Side-chain changes in a nanobody directed at a PRD domain-containing protein

Target, a PRD domain-containing protein from Lactobacillaceae: MAVGVTTIIKEVEDLVKDYFHTEFDEQSLNYYRFITHLKFFAQRILLGKHYDDDEDADLLKTLQVRYAKPYACTLKIQAFIQTKYHFEINNSELLYLTVHINRLVRNL

Starting nanobody (the binder): QVQLQESGGGLVQAGGSLRLSCAASGSLSNFFAHTWYRQAPGKQREWVATMLRSGTLFYASSVEGRFTLSRDNAKNTVYLQMNSLKPEDTAVYYCNLMNSEARYWGQGTQVTVSS

Folding the sequences together gives this model.
Amino acid sequence: MAVGVTTIIKEVEDLVKDYFHTEFDEQSLNYYRFITHLKFFAQRILLGKHYDDDEDADLLKTLQVRYAKPYACTLKIQAFIQTKYHFEINNSELLYLTVHINRLVRNL
Amino acid sequence: QVQLQESGGGLVQAGGSLRLSCAASGSLSNFFAHTWYRQAPGKQREWVATMLRSGTLFYASSVEGRFTLSRDNAKNTVYLQMNSLKPEDTAVYYCNLMNSEARYWGQGTQVTVSS
Repeated sequence: MAVGVTTIIKEVEDLVKDYFHTEFDEQSLNYYRFITHLKFFAQRILLGKHYDDDEDADLLKTLQVRYAKPYACTLKIQAFIQTKYHFEINNSELLYLTVHINRLVRNL
Repeated sequence: QVQLQESGGGLVQAGGSLRLSCAASGSLSNFFAHTWYRQAPGKQREWVATMLRSGTLFYASSVEGRFTLSRDNAKNTVYLQMNSLKPEDTAVYYCNLMNSEARYWGQGTQVTVSS
């Protein structure tokens, strides 16, 4: 449902803004890519579907160290989504969100 | 549908080198990440290396210093250069491309490292 997708995008975006105490440049390529990703992420949540993939645990462990603050933000998104939407956030989702958030916030 | 074709596998002596290729039917710029996995008989598939769209590189500790990822965007191809190969590197190597919508897998290419 389109309203559900828009709602999830807004909720996740607000969590990231709050975590980093920042606003986004909505004209940037990184913002466009992030919102596009959130659209598909929200669709998966509402449909109860996951990526068809293997466990990404070892790569995610590397990202936890290298992108610590974006990863911590991703864990808050995970807690929110699992609580409100009852959707299990797997390692592939954590990986993707962490990399996107890092791109948005790495410039200070 | 995106199609992936791995190539460059084969039999090589320990200490040798191979270069794996993964050709995509679409533009590489459409993908968030390019990853190689490998699976030896009787083992779980393991992550080998990832290149993000930005060019940022990650390697598993077992291959770091020996394997190098690269890409040629004009040819829509990702490469895995494997140097100082060991018998423990023997596996089927799978190319994986990932975007916000899905993961796409190749059929795999066999690498066999003899002692």

The site was largely helical. It included a mostly nonpolar patch around the target's Leu59, Leu63 and Tyr67, an aromatic cluster of His37, Phe40, Tyr51 and Tyr96, an acidic loop containing Asp56, and the basic residues Arg33, Arg103 and Arg106. Residues are numbered sequentially along each chain, without an antibody numbering scheme.

All structures were computer models, and effects on binding were predicted by evaluating their interfaces, with nothing measured. Each variant was built on and compared with the baseline, the best design up to that point.

1. Alanine in place of Ser100, in the binder's CDR3, was expected to leave affinity essentially unchanged. The hydrogen bond to target His37 disappeared, but alanine still lay against His37 and Phe40 and kept the backbone hydrogen bonds to target Arg44, Tyr51 and Tyr96. The hydroxyl apparently contributed little, and the starting design remained the baseline.

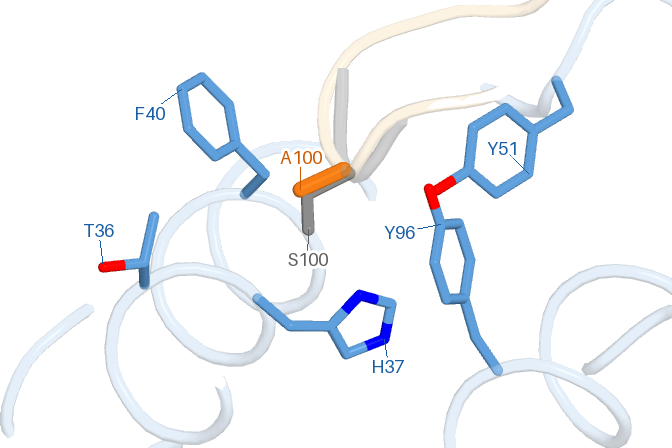
Alanine in place of Ser100 near target His37, Phe40 and Tyr96, with the old side chain gray, the new one orange and target residues blue. In every panel, a dashed line is a polar contact in that particular model; a bond that most other predictions lack is treated as absent in the text.

2. Aspartate in place of Phe58 (CDR2), together with leucine in place of Glu101 (CDR3), was expected to reduce affinity greatly. Phe58 had covered target Leu59, Thr62, Leu63, Arg66 and Tyr67, while Glu101 had rested on target Phe40. The variant could not be placed reliably, so its contacts were unknown. Putting a charge on a nonpolar patch was a plausible cause, though neither change was tested alone.

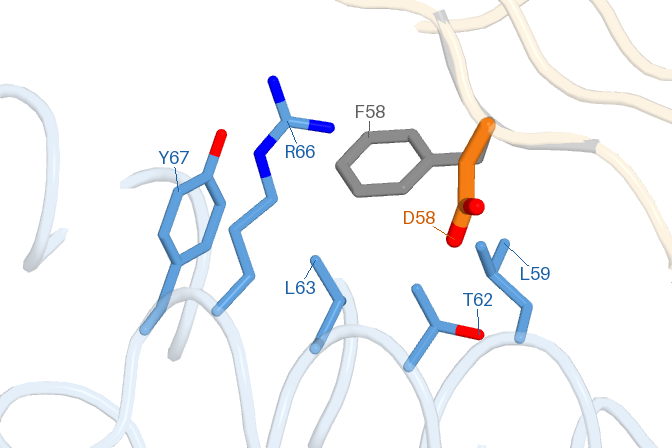
Aspartate in place of Phe58, laid onto the baseline pose near target Leu59, Leu63 and Tyr67.

3. With glycine in place of both Arg53 (CDR2) and Ala102 (CDR3), predicted affinity stayed about the same. Arg53 had lain against target Arg33, so its removal ended both a contact and a likely repulsion, which may have cancelled out. Position 102 only grazed target Tyr51 either way. The changes were not retained.

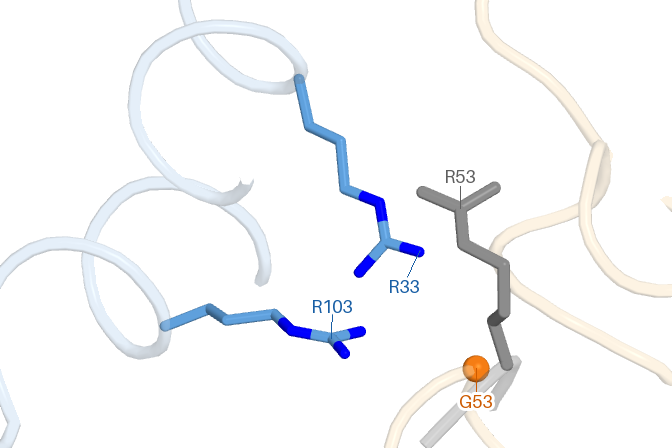
Glycine in place of Arg53, near target Arg33 and Arg103.

4. Aspartate in place of both Ser54 (CDR2) and Ser100 was expected to enhance affinity. Ser54 had scarcely reached target Arg103, whereas Asp54 formed salt bridges with target Arg103 and Arg106. Asp100 preserved the serine's contacts and added a side-chain hydrogen bond to target Tyr96. Both carboxylates found suitable partners, so the gain could not be assigned to either alone. This variant became the baseline.

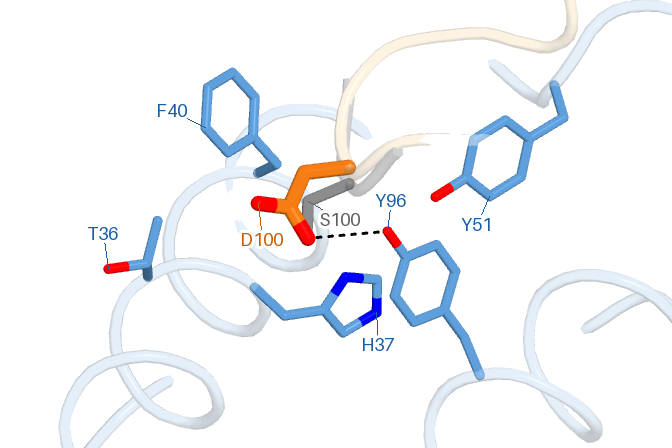
Aspartate in place of Ser100, near target His37, Phe40 and Tyr96.

5. Leucine in place of Phe32, in CDR1, was expected to reduce affinity. The ring had rested on target Leu95, Tyr96 and Val99; leucine met Tyr96 and His100 instead. The binder's Asn99 also lost its hydrogen bond to target Tyr51, and Asp100 its bonds to Tyr96, suggesting that the ring helped seat CDR3 in this baseline.

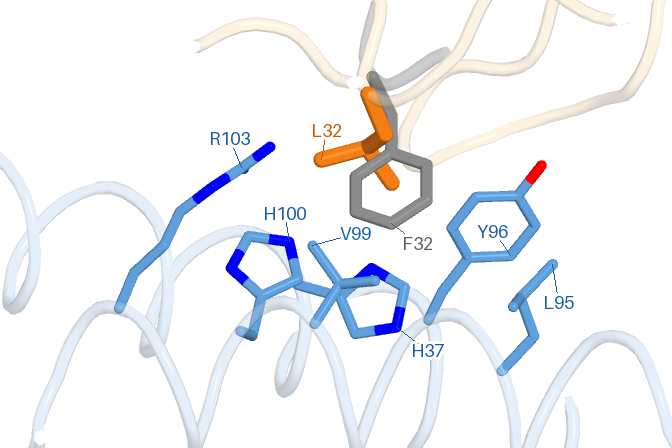
Leucine in place of Phe32, near target Leu95, Tyr96 and Val99.

6. Tyrosine in place of Phe32 was also expected to reduce affinity. It lay against target His37, Tyr96 and His100 and hydrogen-bonded to the last, but left Leu95 and Val99. The binder's Asn99 and Asp100 lost their hydrogen bonds to target Tyr96. The new polar contact apparently did not repay those losses.

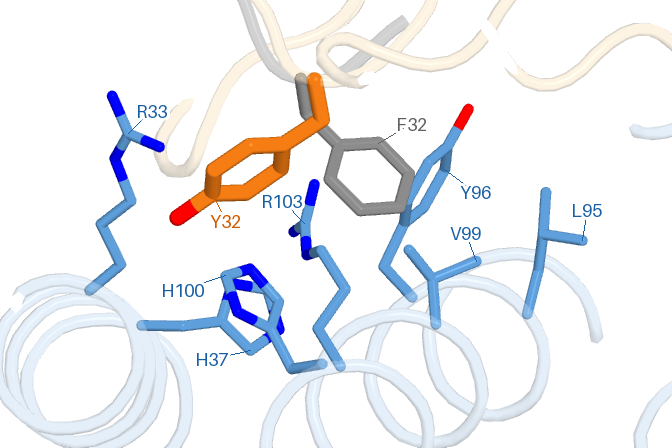
Tyrosine in place of Phe32, near target His37, Tyr96 and His100.

7. A reduction in affinity was expected from phenylalanine in place of Asp100. The ring extended the packing to target Thr36 and Tyr96 and left the backbone bonds intact, but could not reproduce the side-chain hydrogen bonds to His37 and Tyr96. Such a bulky, rigid group may have fitted poorly among the target's rings.

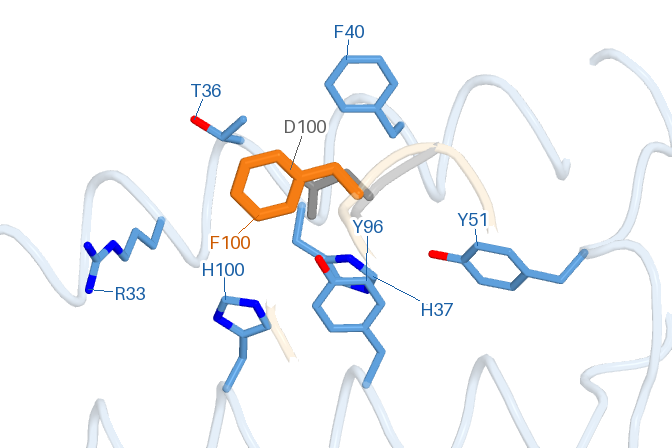
Phenylalanine in place of Asp100, near target Thr36, His37, Phe40 and Tyr96.

8. Histidine in place of Leu52, in CDR2, was expected to reduce affinity sharply. Both side chains touched target Val99, but the variant lost the hydrogen bonds from the binder's Asn99 and Asp100 to target Tyr96. A polar ring probably suited the valine less well, although the contacts did not fully explain so large an effect.

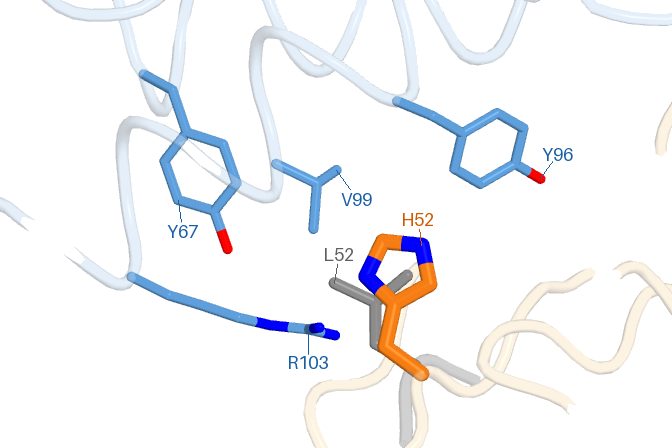
Histidine in place of Leu52, near target Tyr67 and Val99.

9. Arginine in place of Thr56 (CDR2), combined with threonine in place of Asp100, was expected to reduce affinity greatly. Thr56 had only brushed target Tyr67, whereas the arginine brought positive charge close to target Arg106. Thr100 lacked the aspartate's side-chain hydrogen bonds and the backbone bond to target Tyr51. Repulsion, lost bonding or both could have been responsible.

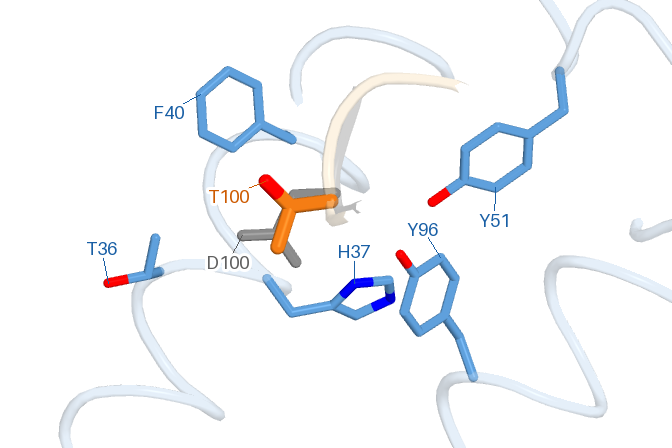
Threonine in place of Asp100, near target His37, Phe40 and Tyr51.

10. Glutamine in place of Leu52 and phenylalanine in place of Thr56 were together expected to reduce affinity markedly. Gln52 traded contact with target Val99 for a hydrogen bond to Tyr67, and Phe56 settled against target Arg66. Despite new bonds elsewhere, CDR3 lost backbone bonds to target Tyr51 and Tyr96. The result was consistent with a nonpolar preference at position 52, though Phe56 may have contributed.

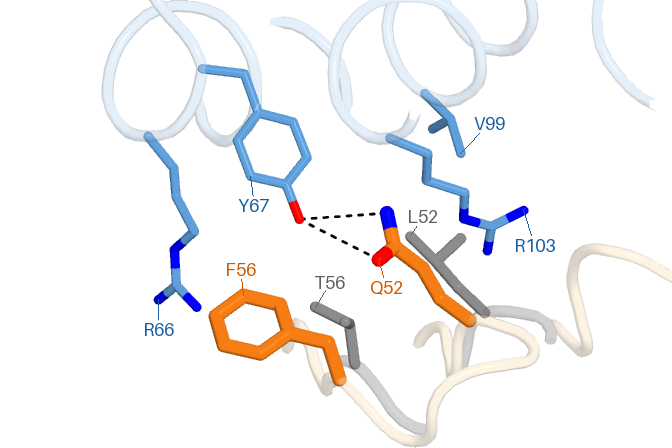
Glutamine in place of Leu52 and phenylalanine in place of Thr56, near target Arg66, Tyr67 and Val99.

11. Valine in place of Phe58 was expected to reduce affinity. Of the broad patch beneath the ring, valine reached only target Thr62, and the binder's Leu57 lost its backbone hydrogen bond to target Arg66. Other binder residues picked up contacts, but a small nonpolar side chain seemed insufficient here.

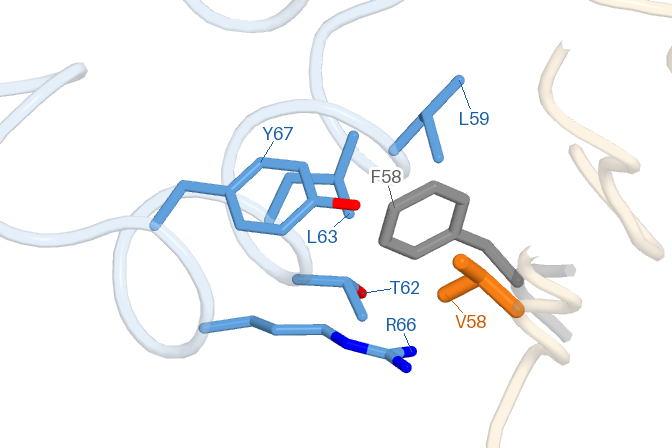
Valine in place of Phe58, near target Leu59, Thr62, Leu63 and Tyr67.

12. Isoleucine in place of Asp100 was expected to have little effect on affinity. Like phenylalanine, it gave up the side-chain hydrogen bonds, kept its backbone bonds and touched target Thr36, His37, Phe40 and Tyr96. The contacts did not explain why it fared better, though its smaller size may have helped. Asp100 stayed in the baseline.

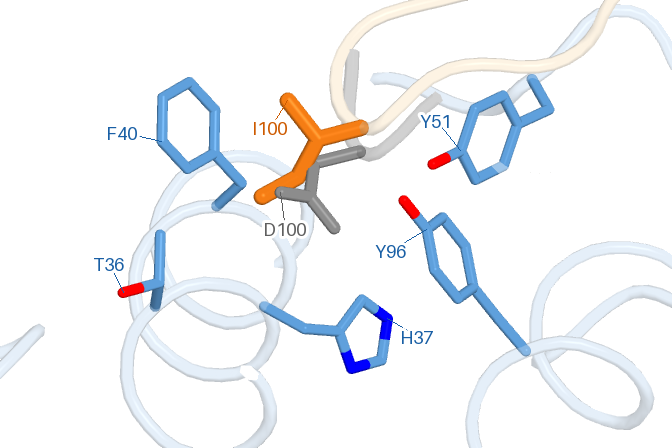
Isoleucine in place of Asp100, near target Thr36, His37, Phe40 and Tyr96.

13. With isoleucine in place of Phe32, affinity was expected to fall. The branched side chain held on to target Tyr96 but missed Leu95 and Val99, and CDR3 again lost backbone bonds to target Tyr51 and Tyr96. This supported a link between position 32 and the seating of that loop.

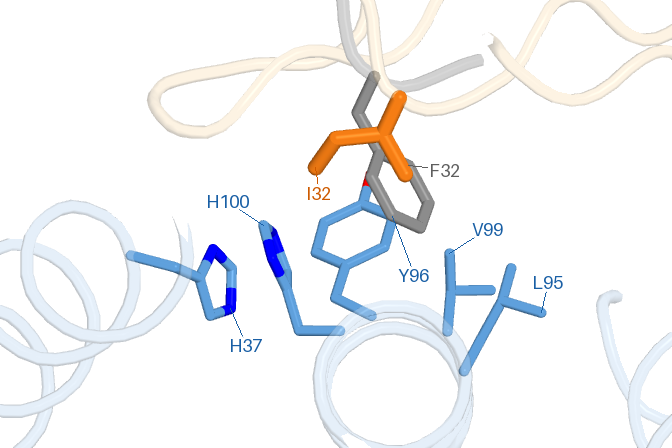
Isoleucine in place of Phe32, near target Leu95, Tyr96 and Val99.

14. Tyrosine in place of Asp54 was expected to reduce affinity. It lay against target Arg33 and Arg103 and hydrogen-bonded to Arg33, but the salt bridges to target Arg103 and Arg106 were gone. This single change suggested that the basic patch was better served by a negative charge than by a neutral ring.

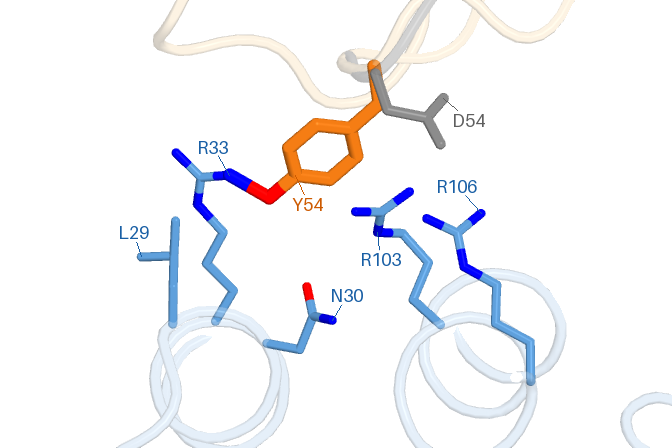
Tyrosine in place of Asp54, near target Arg33, Arg103 and Arg106.

15. Tryptophan in place of Phe58, with leucine in place of Glu101, was expected to reduce affinity greatly. Tryptophan covered the same target residues as phenylalanine, and Leu101 still touched target Phe40. However, the binder's Leu57 lost its backbone bond to target Arg66, and CDR3 lost contacts with target Tyr51. The larger ring may have displaced its neighbors, but its effect could not be separated from that of Leu101.

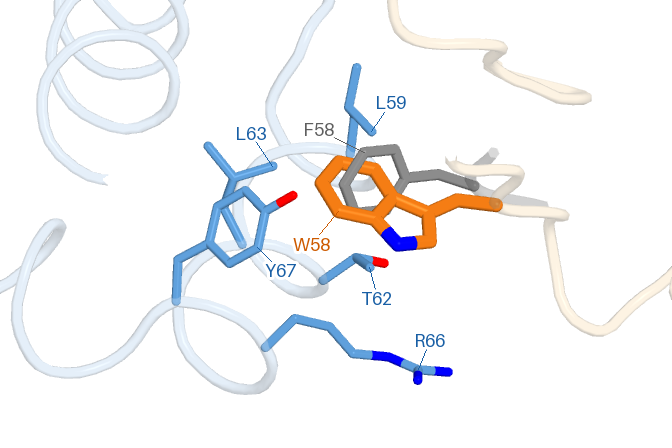
Tryptophan in place of Phe58, near target Leu59, Leu63, Arg66 and Tyr67.

16. Arginine in place of Met98, in CDR3, was expected to enhance affinity. Methionine had lain against target Tyr51, Ser92 and Tyr96; arginine formed a salt bridge with target Asp56 and a hydrogen bond to Tyr96. The binder's Asp100 gained a bond to target His100, while CDR3 gave up some contacts with target Phe40, Arg44 and Tyr51. Pairing with the acidic loop apparently outweighed those losses, and this variant became the baseline.

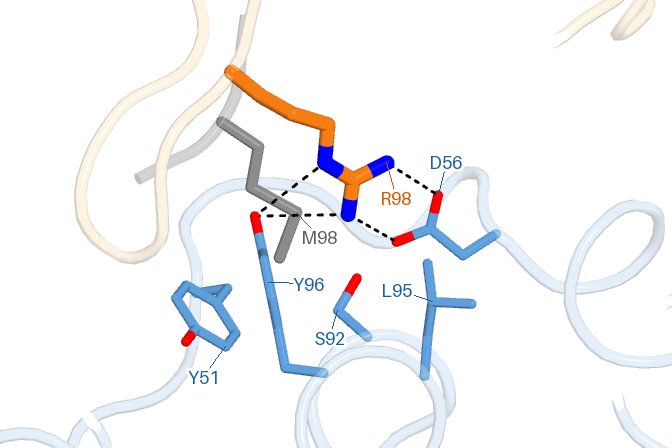
Arginine in place of Met98, near target Asp56, Ser92 and Tyr96.

17. A large reduction in affinity was expected with leucine in place of Ser29 (CDR1) and glycine in place of Arg98. Ser29 had only skimmed target Arg33, and leucine found no consistent partner. Glycine lost the salt bridge to target Asp56 and the hydrogen bond to Tyr96, and may have loosened the loop. Position 98 was the likelier cause, though it was not isolated.

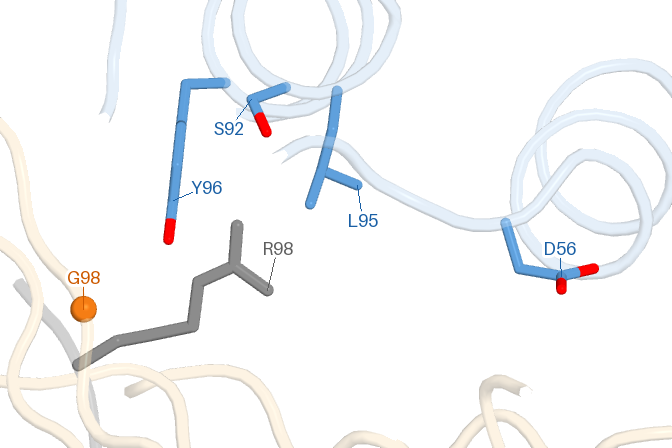
Glycine in place of Arg98, near target Asp56 and Tyr96.

18. Aspartate in place of Ser29 and tryptophan in place of Phe58 were jointly expected to reduce affinity greatly. Asp29 made no lasting contact with the target. Trp58 covered most of the nonpolar patch but left target Arg66, and the binder's Leu57 again lost its backbone bond to that residue. The recurrence cast suspicion on tryptophan, although it was never tried alone.

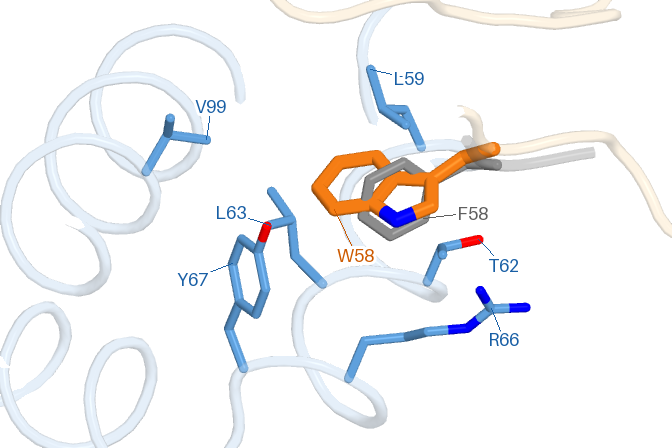
Tryptophan in place of Phe58, near target Leu59, Leu63, Arg66 and Tyr67.

19. Leucine in place of Phe32, now on the baseline carrying Arg98, was expected to leave affinity about the same. It kept target Tyr96 and lost Val99, and CDR3 shed some backbone bonds. Meanwhile, the binder's Ala33, Tyr37 and Asp54 gained contacts with target Tyr96, Asp56 and Arg103, respectively. These may have compensated, making the cost of leucine depend on its surroundings. The baseline was kept.

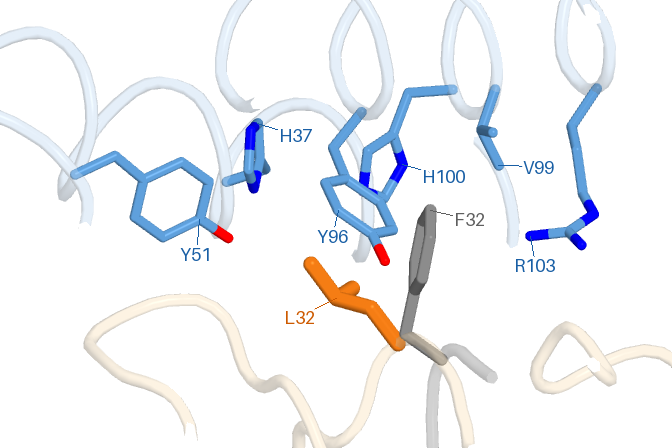
Leucine in place of Phe32, near target Tyr96, Val99 and His100.

The best design was variant 16, with aspartate in place of Ser54 and Ser100 and arginine in place of Met98. Its interface was modelled with confidence, and it was expected to have much higher affinity than the starting nanobody.

Final design: QVQLQESGGGLVQAGGSLRLSCAASGSLSNFFAHTWYRQAPGKQREWVATMLRDGTLFYASSVEGRFTLSRDNAKNTVYLQMNSLKPEDTAVYYCNLRNDEARYWGQGTQVTVSS

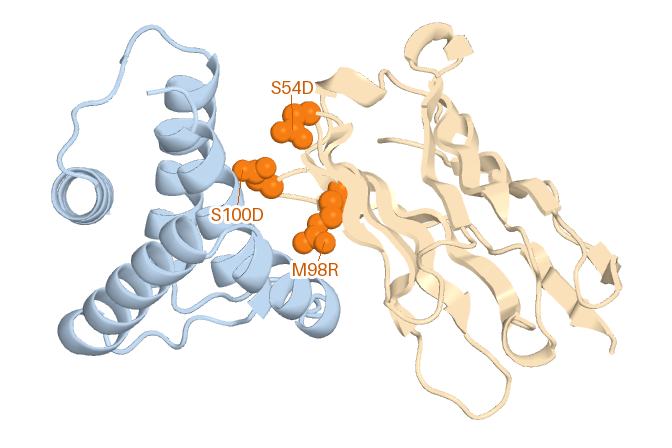
The final complex, with the target pale blue, the binder pale orange and the side chains that differ from the start as orange spheres.

For this target, the predictions favored a nonpolar core bordered by complementary charges. The core called for phenylalanine at binder position 58, over target Leu59, Leu63 and Tyr67, and leucine at 52, against target Val99. Phenylalanine at 32, on target Tyr96 and Val99, was never bettered, although leucine matched it once Arg98 was present. At the edges, the predictions favored aspartate at 54, facing target Arg103 and Arg106, and arginine at 98, facing target Asp56. Position 100 was more tolerant, accepting aspartate or isoleucine beside target His37.

The predictions disfavored a small side chain at 58, a polar one at 52, tyrosine or isoleucine at 32, phenylalanine at 100 and tyrosine at 54. On the weaker evidence of paired changes, they also disfavored aspartate or tryptophan at 58, leucine at 101, glycine at 98 and a positive charge near target Arg106. New contacts seldom helped when they came at the expense of the CDR3 backbone bonds to target Tyr96 or the bond from the binder's Leu57 to target Arg66.